The target is the aromatic-ring-hydroxylating dioxygenase subunit beta from Paraburkholderia unamae.

Target sequence: MNVTDHLGGDLGEAIVFIWKEAELLDRKRYEAWAALWTEEGIYVVPTDAEATDFTRTLNYAFDDARMRKMRLARMTSGAAISADSAAATVRTVSRFTLGAVQDDSFEVDAAQIVTAYKRESYTTFIANVTYRLCRRDGALKLERKIVRLINAADSLDALGFLL

Starting minibinder sequence: MEKVDKDEVIEIAIKLIYYADKSDGEDEEEEKKIEELYDELAEMLKIMIKEGLYPKTAKKILIHILLNLDKEQSSEFRELKEEIR

Modelled complex:
Amino acid sequence: MNVTDHLGGDLGEAIVFIWKEAELLDRKRYEAWAALWTEEGIYVVPTDAEATDFTRTLNYAFDDARMRKMRLARMTSGAAISADSAAATVRTVSRFTLGAVQDDSFEVDAAQIVTAYKRESYTTFIANVTYRLCRRDGALKLERKIVRLINAADSLDALGFLL
Amino acid sequence: MEKVDKDEVIEIAIKLIYYADKSDGEDEEEEKKIEELYDELAEMLKIMIKEGLYPKTAKKILIHILLNLDKEQSSEFRELKEEIR
Repeated sequence: MNVTDHLGGDLGEAIVFIWKEAELLDRKRYEAWAALWTEEGIYVVPTDAEATDFTRTLNYAFDDARMRKMRLARMTSGAAISADSAAATVRTVSRFTLGAVQDDSFEVDAAQIVTAYKRESYTTFIANVTYRLCRRDGALKLERKIVRLINAADSLDALGFLL
Repeated sequence: MEKVDKDEVIEIAIKLIYYADKSDGEDEEEEKKIEELYDELAEMLKIMIKEGLYPKTAKKILIHILLNLDKEQSSEFRELKEEIR
């Protein structure tokens, strides 16, 4: 019996998908992470937790497919140059709530805690995350991920990892 | 006398990232526009930092730039961020 059958329904399948997405990021499996997205998928980390129009506000990230690819390239080229410049991360994603539902897509809200360890220091990033998932050929794909840091209005140091 | 309009500086920052992301570096007019946006943004941020205008906005803009431009494109902004500390 797989986890999706045990949890049941769209929400159960989404939870398994989201936990896989989280594991890929912590394991730095960036090619596999990129493959989770639709071509139209949008990755957003706003500087204003209340923002709804990301084209007219500042964002820590507002990436279409091309920008996601460029961001991954910058992250991996920095890690390749430095012996161990990238932070080690562990994240938890929980408190899943089914949000808006459409014919071929739906949203899931969740809580995310990322702990990053670099240069003998731990830093924690705490966010409310909204995932928009859709089905392509029967499989879930990521159409939008919005990471709303609870301290989004504060300054954020440069990150060597994705939220 | 209002040296920097808060909404204008935000718009310039958003435009700079948009054009820099879409450019392949081969259109001379696009590259000139990117350079003009870069120079204008840097000047407005210098004024904001020197005069203490909109300090939270200046920090947000600098973070926005530094996370979304390459190191080569953002060196002046990196220096400005160090000045805010």

All structures and outcomes here are computed predictions, and none has been tested experimentally.

## Round 1: Asp21

The first replacement was p.Asp21Ile, in the binder's first helix. Asp21 rested against target Met67, made a backbone hydrogen bond to target Arg66 and sat near the like-charged target Asp64.

The change was predicted to be tolerated, and the starting design remained the reference for comparison. Ile21 touched target Met67 and Met70, while the binder's Lys22 took over the backbone bond to Arg66. A hydrophobic side chain suits methionines, but the exchange brought no clear gain.

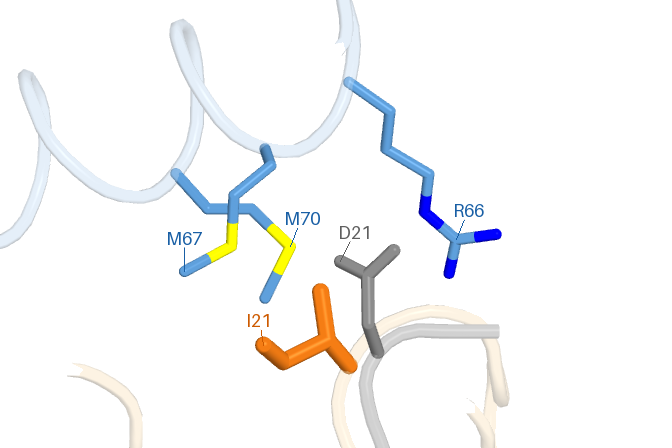
Close-up of p.Asp21Ile with target Arg66, Met67 and Met70, showing the old side chain in gray, the new one in orange and the target's residues in blue. Here and below, any dashes link polar atoms that lie close in one sampled model; the description keeps to bonds found in a majority of the models.

## Round 2: Asn68

In the binder's third helix, p.Asn68Asp altered a residue that hydrogen-bonded to target Arg71 and to the backbone of target Tyr60.

It came out behind in the prediction and was dropped. The model could no longer place the binder reliably. Aspartate might seem a natural partner for arginine, but it lacks asparagine's hydrogen-bond donor, which the Tyr60 backbone may need.

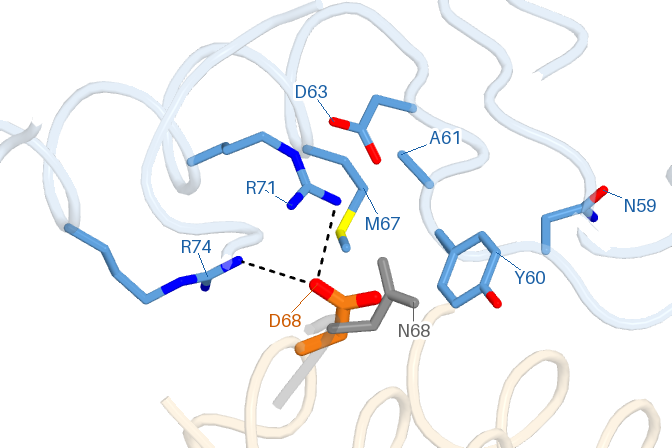
Close-up of p.Asn68Asp with target residues including Tyr60, Asp63 and Arg71.

## Round 3: Asp21, Ser23 and Leu67

This round combined p.Asp21Ile, p.Ser23Gln and p.Leu67Ile. Asp21 had the contacts described earlier, and Ser23, in a loop, only grazed target Arg66. The binder's Leu67 lay against target Tyr60 and Ala158, with its backbone bonded to target Arg71 and Arg74.

The combination was predicted to be damaging and was discarded. No dependable complex emerged. Since Ile21 alone had been tolerated, suspicion fell on the other replacements, though this round could not separate them.

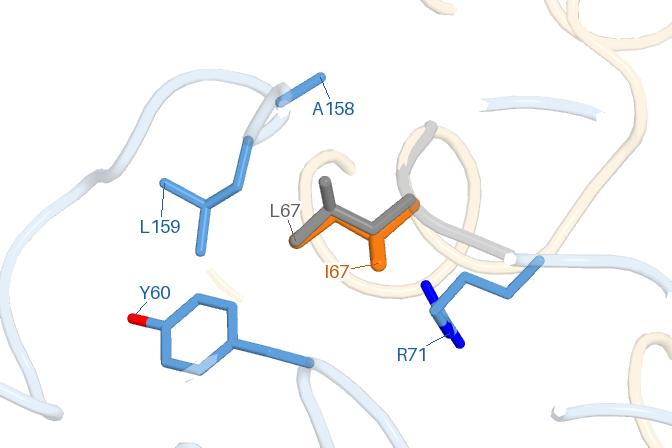
Close-up of p.Leu67Ile with target Tyr60, Arg71, Ala158 and Leu159.

## Round 4: Lys60, His64 and Asn68

Next came p.Lys60Glu, p.His64Phe and p.Asn68Gln, all along the third helix. Lys60 touched target Thr47 and Ala153. His64 met target Leu58 and hydrogen-bonded to the backbone of target Asn59, while Asn68 linked target Tyr60 and Arg71.

Together they were expected to reduce affinity, so the reference stood. The binder's position became uncertain. The set reversed a charge, removed histidine's polar groups and lengthened an amide side chain, and any of these could have contributed.

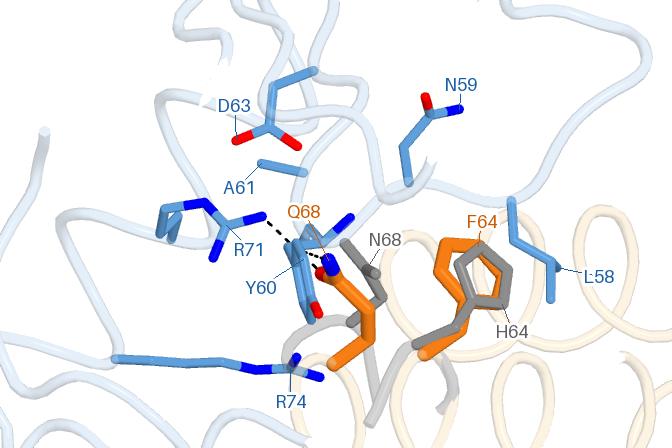
Close-up of p.Asn68Gln and p.His64Phe with target residues including Leu58, Asn59, Tyr60 and Arg71.

## Round 5: Ile61

The replacement p.Ile61Tyr enlarged a third-helix residue that nestled against target Leu58.

The prediction marked it as harmful, and Ile61 stayed. No convincing docked arrangement was found. Leu58 was also surrounded by the binder's Ile10 and His64, so there may have been too little room for a tyrosine ring.

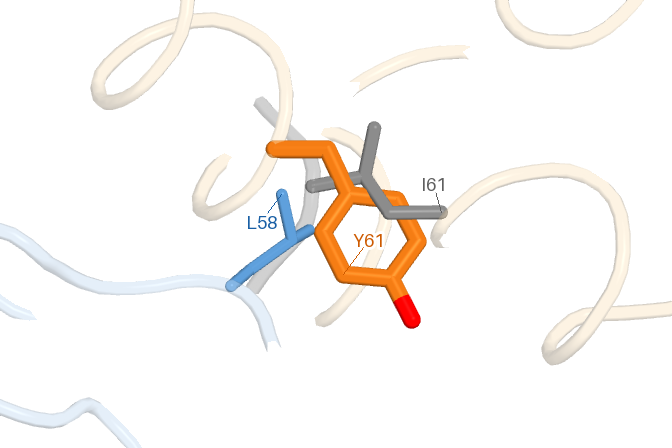
Close-up of p.Ile61Tyr with target Leu58.

## Round 6: Asn68

With p.Asn68Met, a nonpolar side chain replaced the amide that bonded to target Tyr60 and Arg71.

This was predicted to be damaging and was not kept. The modelled complex was again unreliable. Methionine cannot reproduce asparagine's hydrogen bonds. Together with the aspartate result, this suggested a need for a neutral amide that both donates and accepts them.

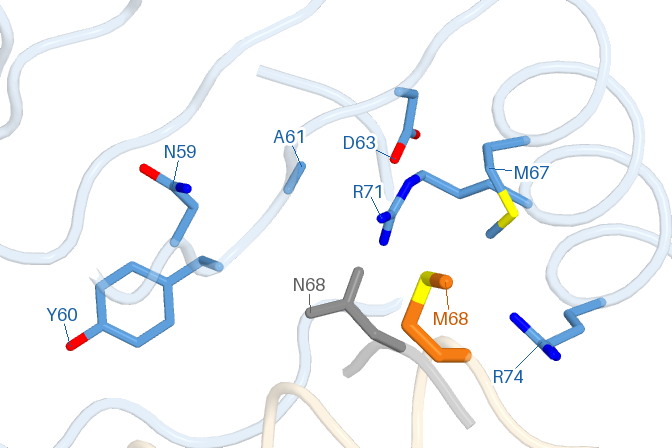
Close-up of p.Asn68Met with target residues including Tyr60, Met67 and Arg71.

## Round 7: Leu67

The replacement p.Leu67Asp put a negative charge where leucine had touched target Tyr60 and Ala158 and bonded through its backbone to target Arg71 and Arg74.

The design fell behind in the prediction and was set aside. It had no well-defined placement on the target. Despite the nearby arginines, a partly buried carboxylate may have lost contact with water without finding suitable partners.

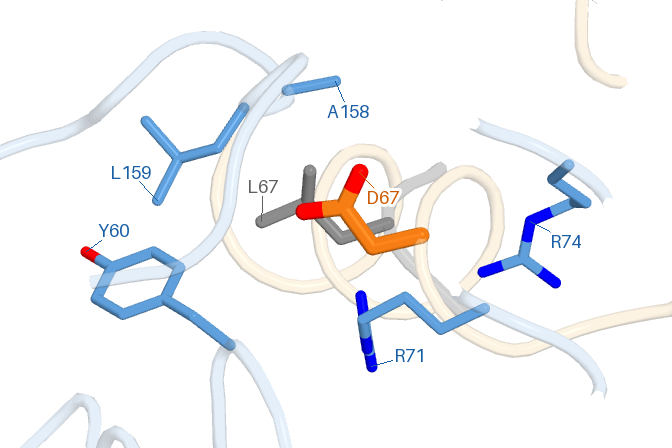
Close-up of p.Leu67Asp with target Tyr60, Arg71, Arg74, Ala158 and Leu159.

## Round 8: Leu67

At the same position, p.Leu67Asn put a neutral amide in place of the leucine beside target Tyr60 and Ala158.

It was predicted to be advantageous and became the new reference. Asn67 kept both of those contacts and the backbone bond to target Arg71. It lost the bond to Arg74 but added a hydrogen bond to the backbone of target Leu159. Elsewhere, the binder's Leu66, Lys71 and Arg78 reached target Ile81.

Asparagine resembles leucine and aspartate in shape, but of these only its side chain can donate a hydrogen bond. That probably suited the backbone of this target loop.

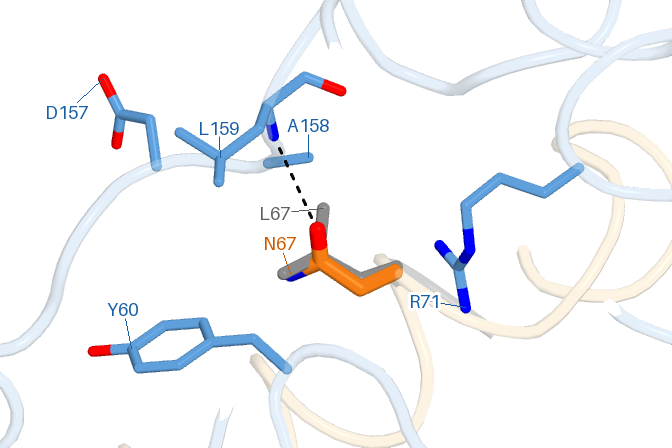
Close-up of p.Leu67Asn with target Tyr60, Arg71, Asp157, Ala158 and Leu159.

## Round 9: Ile14

Back in the first helix, p.Ile14Met changed a residue that lay against target Arg56 and Thr57.

Affinity was expected to fall, and the replacement was left out. The model was unsure where the binder belonged. Methionine is also hydrophobic, but its longer, more flexible chain may have fitted this loop less snugly than isoleucine.

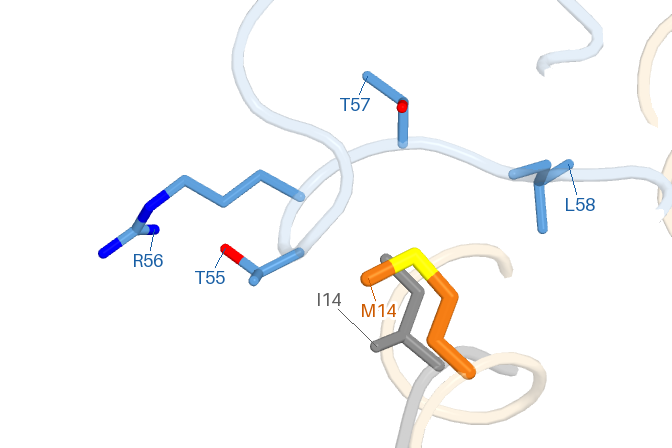
Close-up of p.Ile14Met with target Thr55, Arg56, Thr57 and Leu58.

## Round 10: Glu11, Asn67 and Leu69

Here p.Glu11Ser, p.Asn67Ile and p.Leu69Phe were made together. Glu11, in the first helix, had no consistent target partner, and Leu69, in a loop, merely brushed target Arg74. Asn67 held its newly gained bond to target Leu159.

The set was predicted to be very harmful, and the reference was unchanged. No trustworthy binding geometry remained. Losing the Asn67 amide was a plausible cause, but the other replacements could not be ruled out.

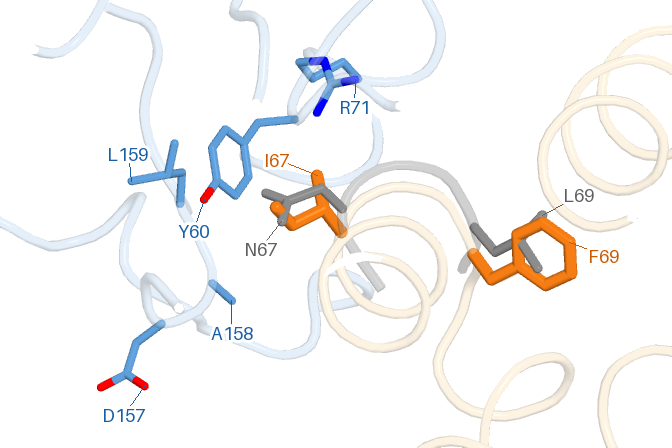
Close-up of p.Asn67Ile and p.Leu69Phe with target Tyr60, Arg71, Asp157, Ala158 and Leu159.

## Round 11: Ile63

The replacement p.Ile63Gly removed a third-helix side chain that pressed against target Tyr60 and Leu156.

This design came out far ahead in the prediction and took over as the reference. Gly63 itself hardly touched the target, but Asn67 gained a hydrogen bond to the backbone of Leu156. The binder's Asp21 no longer sat close to target Asp64, and its Lys71 lost contact with target Ala79.

Glycine usually destabilizes helices, and removing hydrophobic contacts is usually costly. Here, isoleucine's bulk may have kept the helix from settling against the target loop.

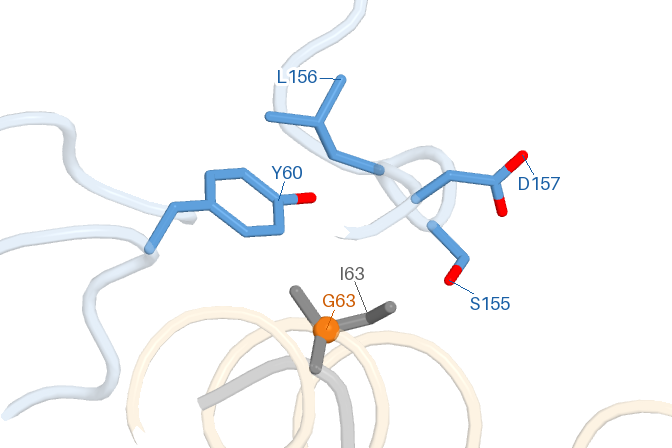
Close-up of p.Ile63Gly with target Tyr60, Ser155, Leu156 and Asp157.

## Round 12: Leu62, His64 and Leu66

The third helix next received p.Leu62Tyr, p.His64Met and p.Leu66Val. Leu62 had no regular target contact, and Leu66 only skimmed target Ala158. His64 still touched target Leu58 and bonded to the Asn59 backbone.

The trio was expected to enhance affinity, and all were carried into the new reference. Tyr62 hydrogen-bonded to target Asp157, Met64 lay against Leu58 and Asn59, and Val66 met Asp157 and Ala158. The binder's Lys60 and Asn67 gained bonds to the backbones of target Thr47 and Asp157, respectively.

In exchange, Asn67 lost contact with target Tyr60, Asn68 lost a bond to the target Asn59 backbone, and Asp70 lost its salt bridge with target Arg74. A closer fit around Asp157 may have outweighed these losses, though no single replacement could be credited.

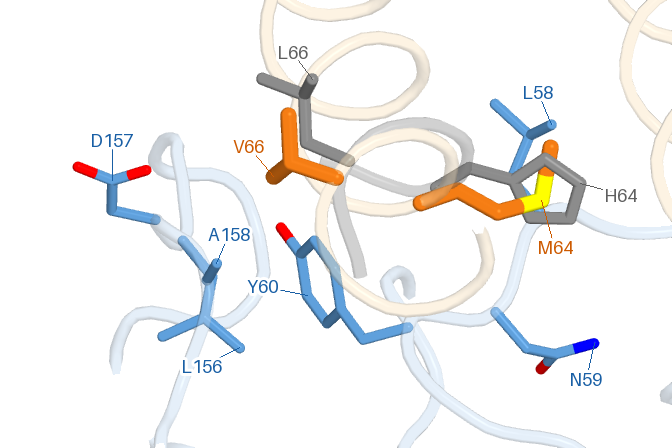
Close-up of p.His64Met and p.Leu66Val with target residues including Leu58, Asn59, Asp157 and Ala158.

## Round 13: Tyr18

The replacement p.Tyr18Asn affected a first-helix residue with no lasting target contact.

It was predicted to be harmless but offered no gain, so Tyr18 remained. Asn18 found no steady partner either, suggesting that this position contributed little to the interface.

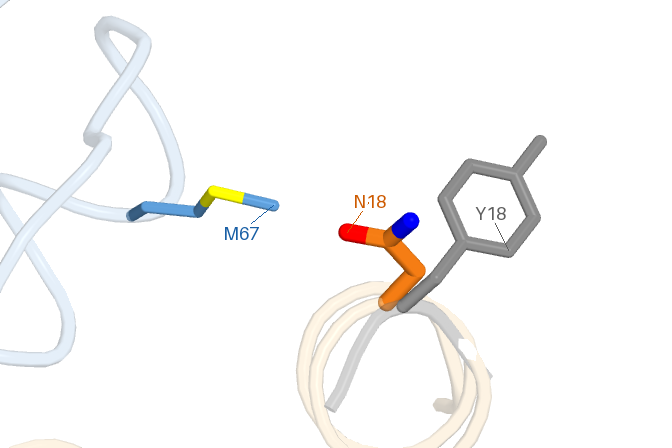
Close-up of p.Tyr18Asn with target Met67.

## Round 14: Ile10, Asn67 and Asp70

This round joined p.Ile10Leu, p.Asn67His and p.Asp70Phe. Ile10 leaned on target Leu58, and Asp70, in a loop, now scarcely reached target Arg74. Asn67 bonded to the backbones of target Leu156, Asp157 and Leu159, and through its own backbone to Arg71.

The prediction put the design far behind, and it was discarded. The binder could not be positioned with any certainty. Histidine can donate hydrogen bonds, but its ring may not have fitted where the small amide did. The accompanying replacements left that explanation unproven.

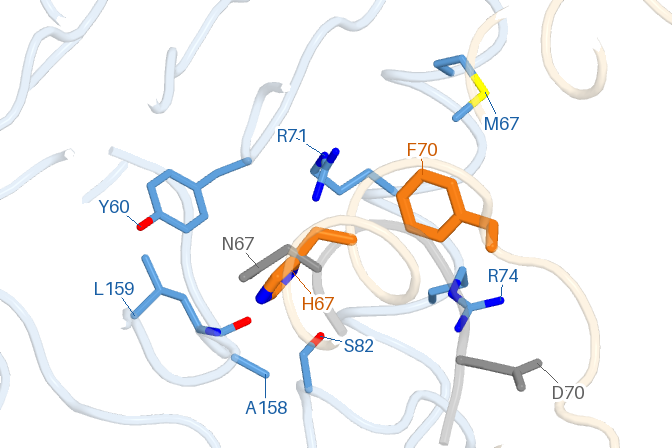
Close-up of p.Asn67His and p.Asp70Phe with target residues including Arg71, Arg74, Ala158 and Leu159.

## Round 15: Ala13, Lys22 and Lys60

The replacements were p.Ala13Leu, p.Lys22Asn and p.Lys60Glu. In the first helix, Ala13 and Lys22 lightly touched target Leu58 and Arg66, respectively. Lys60 lay against target Thr47 and Ala153 and bonded to the Thr47 backbone.

The combination was expected to reduce affinity sharply, and none of it was kept. Leu13 had no stable partner, Asn22 bonded to Arg66, and Glu60 bonded to Thr47 but lost Ala153. The binder's Lys59 gained contacts with target Asp154 and Ser155, and Met64 with target Tyr60.

However, Ile14 lost target Arg56 and Thr57, and Asp21 lost target Met67. The first helix may have been pulled away, although the responsible replacement was unclear.

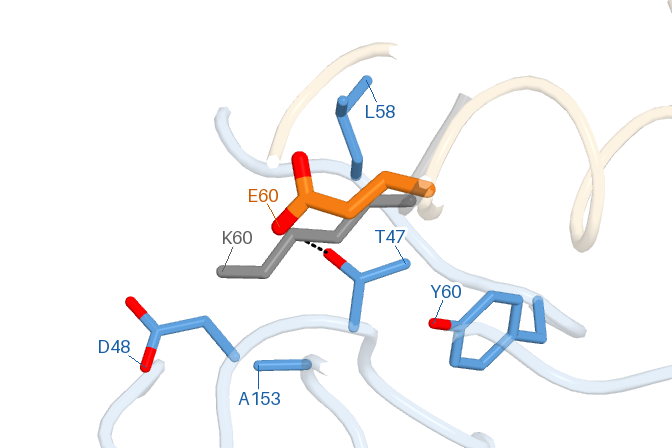
Close-up of p.Lys60Glu with target Thr47, Asp48, Leu58, Tyr60 and Ala153.

## What the target wants

The best design was the reference from round 12, carrying p.Leu62Tyr, p.Ile63Gly, p.His64Met, p.Leu66Val and p.Leu67Asn. It came out far ahead of the start, with a confidently predicted interface.

Final sequence: MEKVDKDEVIEIAIKLIYYADKSDGEDEEEEKKIEELYDELAEMLKIMIKEGLYPKTAKKIYGMIVNNLDKEQSSEFRELKEEIR

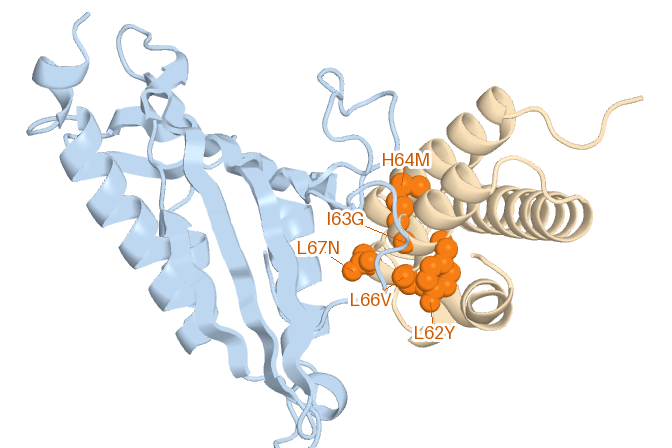
The whole final complex, with the target in pale blue, the binder in pale orange and the side chains that differ from the start as orange spheres.

The predictions favored small, neutral amides at binder positions 67 and 68, with Asn67 bonding to the target backbone from Leu156 to Leu159 and Asn68 to target Tyr60 and Arg71. Glycine at 63 seemed to make room for this fit. Tyr62, Met64 and Val66 were favored as a group, and the binder's Lys81 formed a salt bridge with target Asp157.

Hydrophobic side chains covered the target loop from Arg56 to Asn59: Ile10, Ile61 and Met64 around Leu58, and Ile14 against Arg56 and Thr57. Lys60 held target Thr47 and Ala153, while positions 18 and 21 each tolerated a change.

The predictions argued against aspartate at 67 or 68, methionine at 14 or 68, and tyrosine at 61. Glutamate at 60, isoleucine or histidine at 67, and glutamine at 68 appeared only in unfavorable combinations, so the case against them was less certain.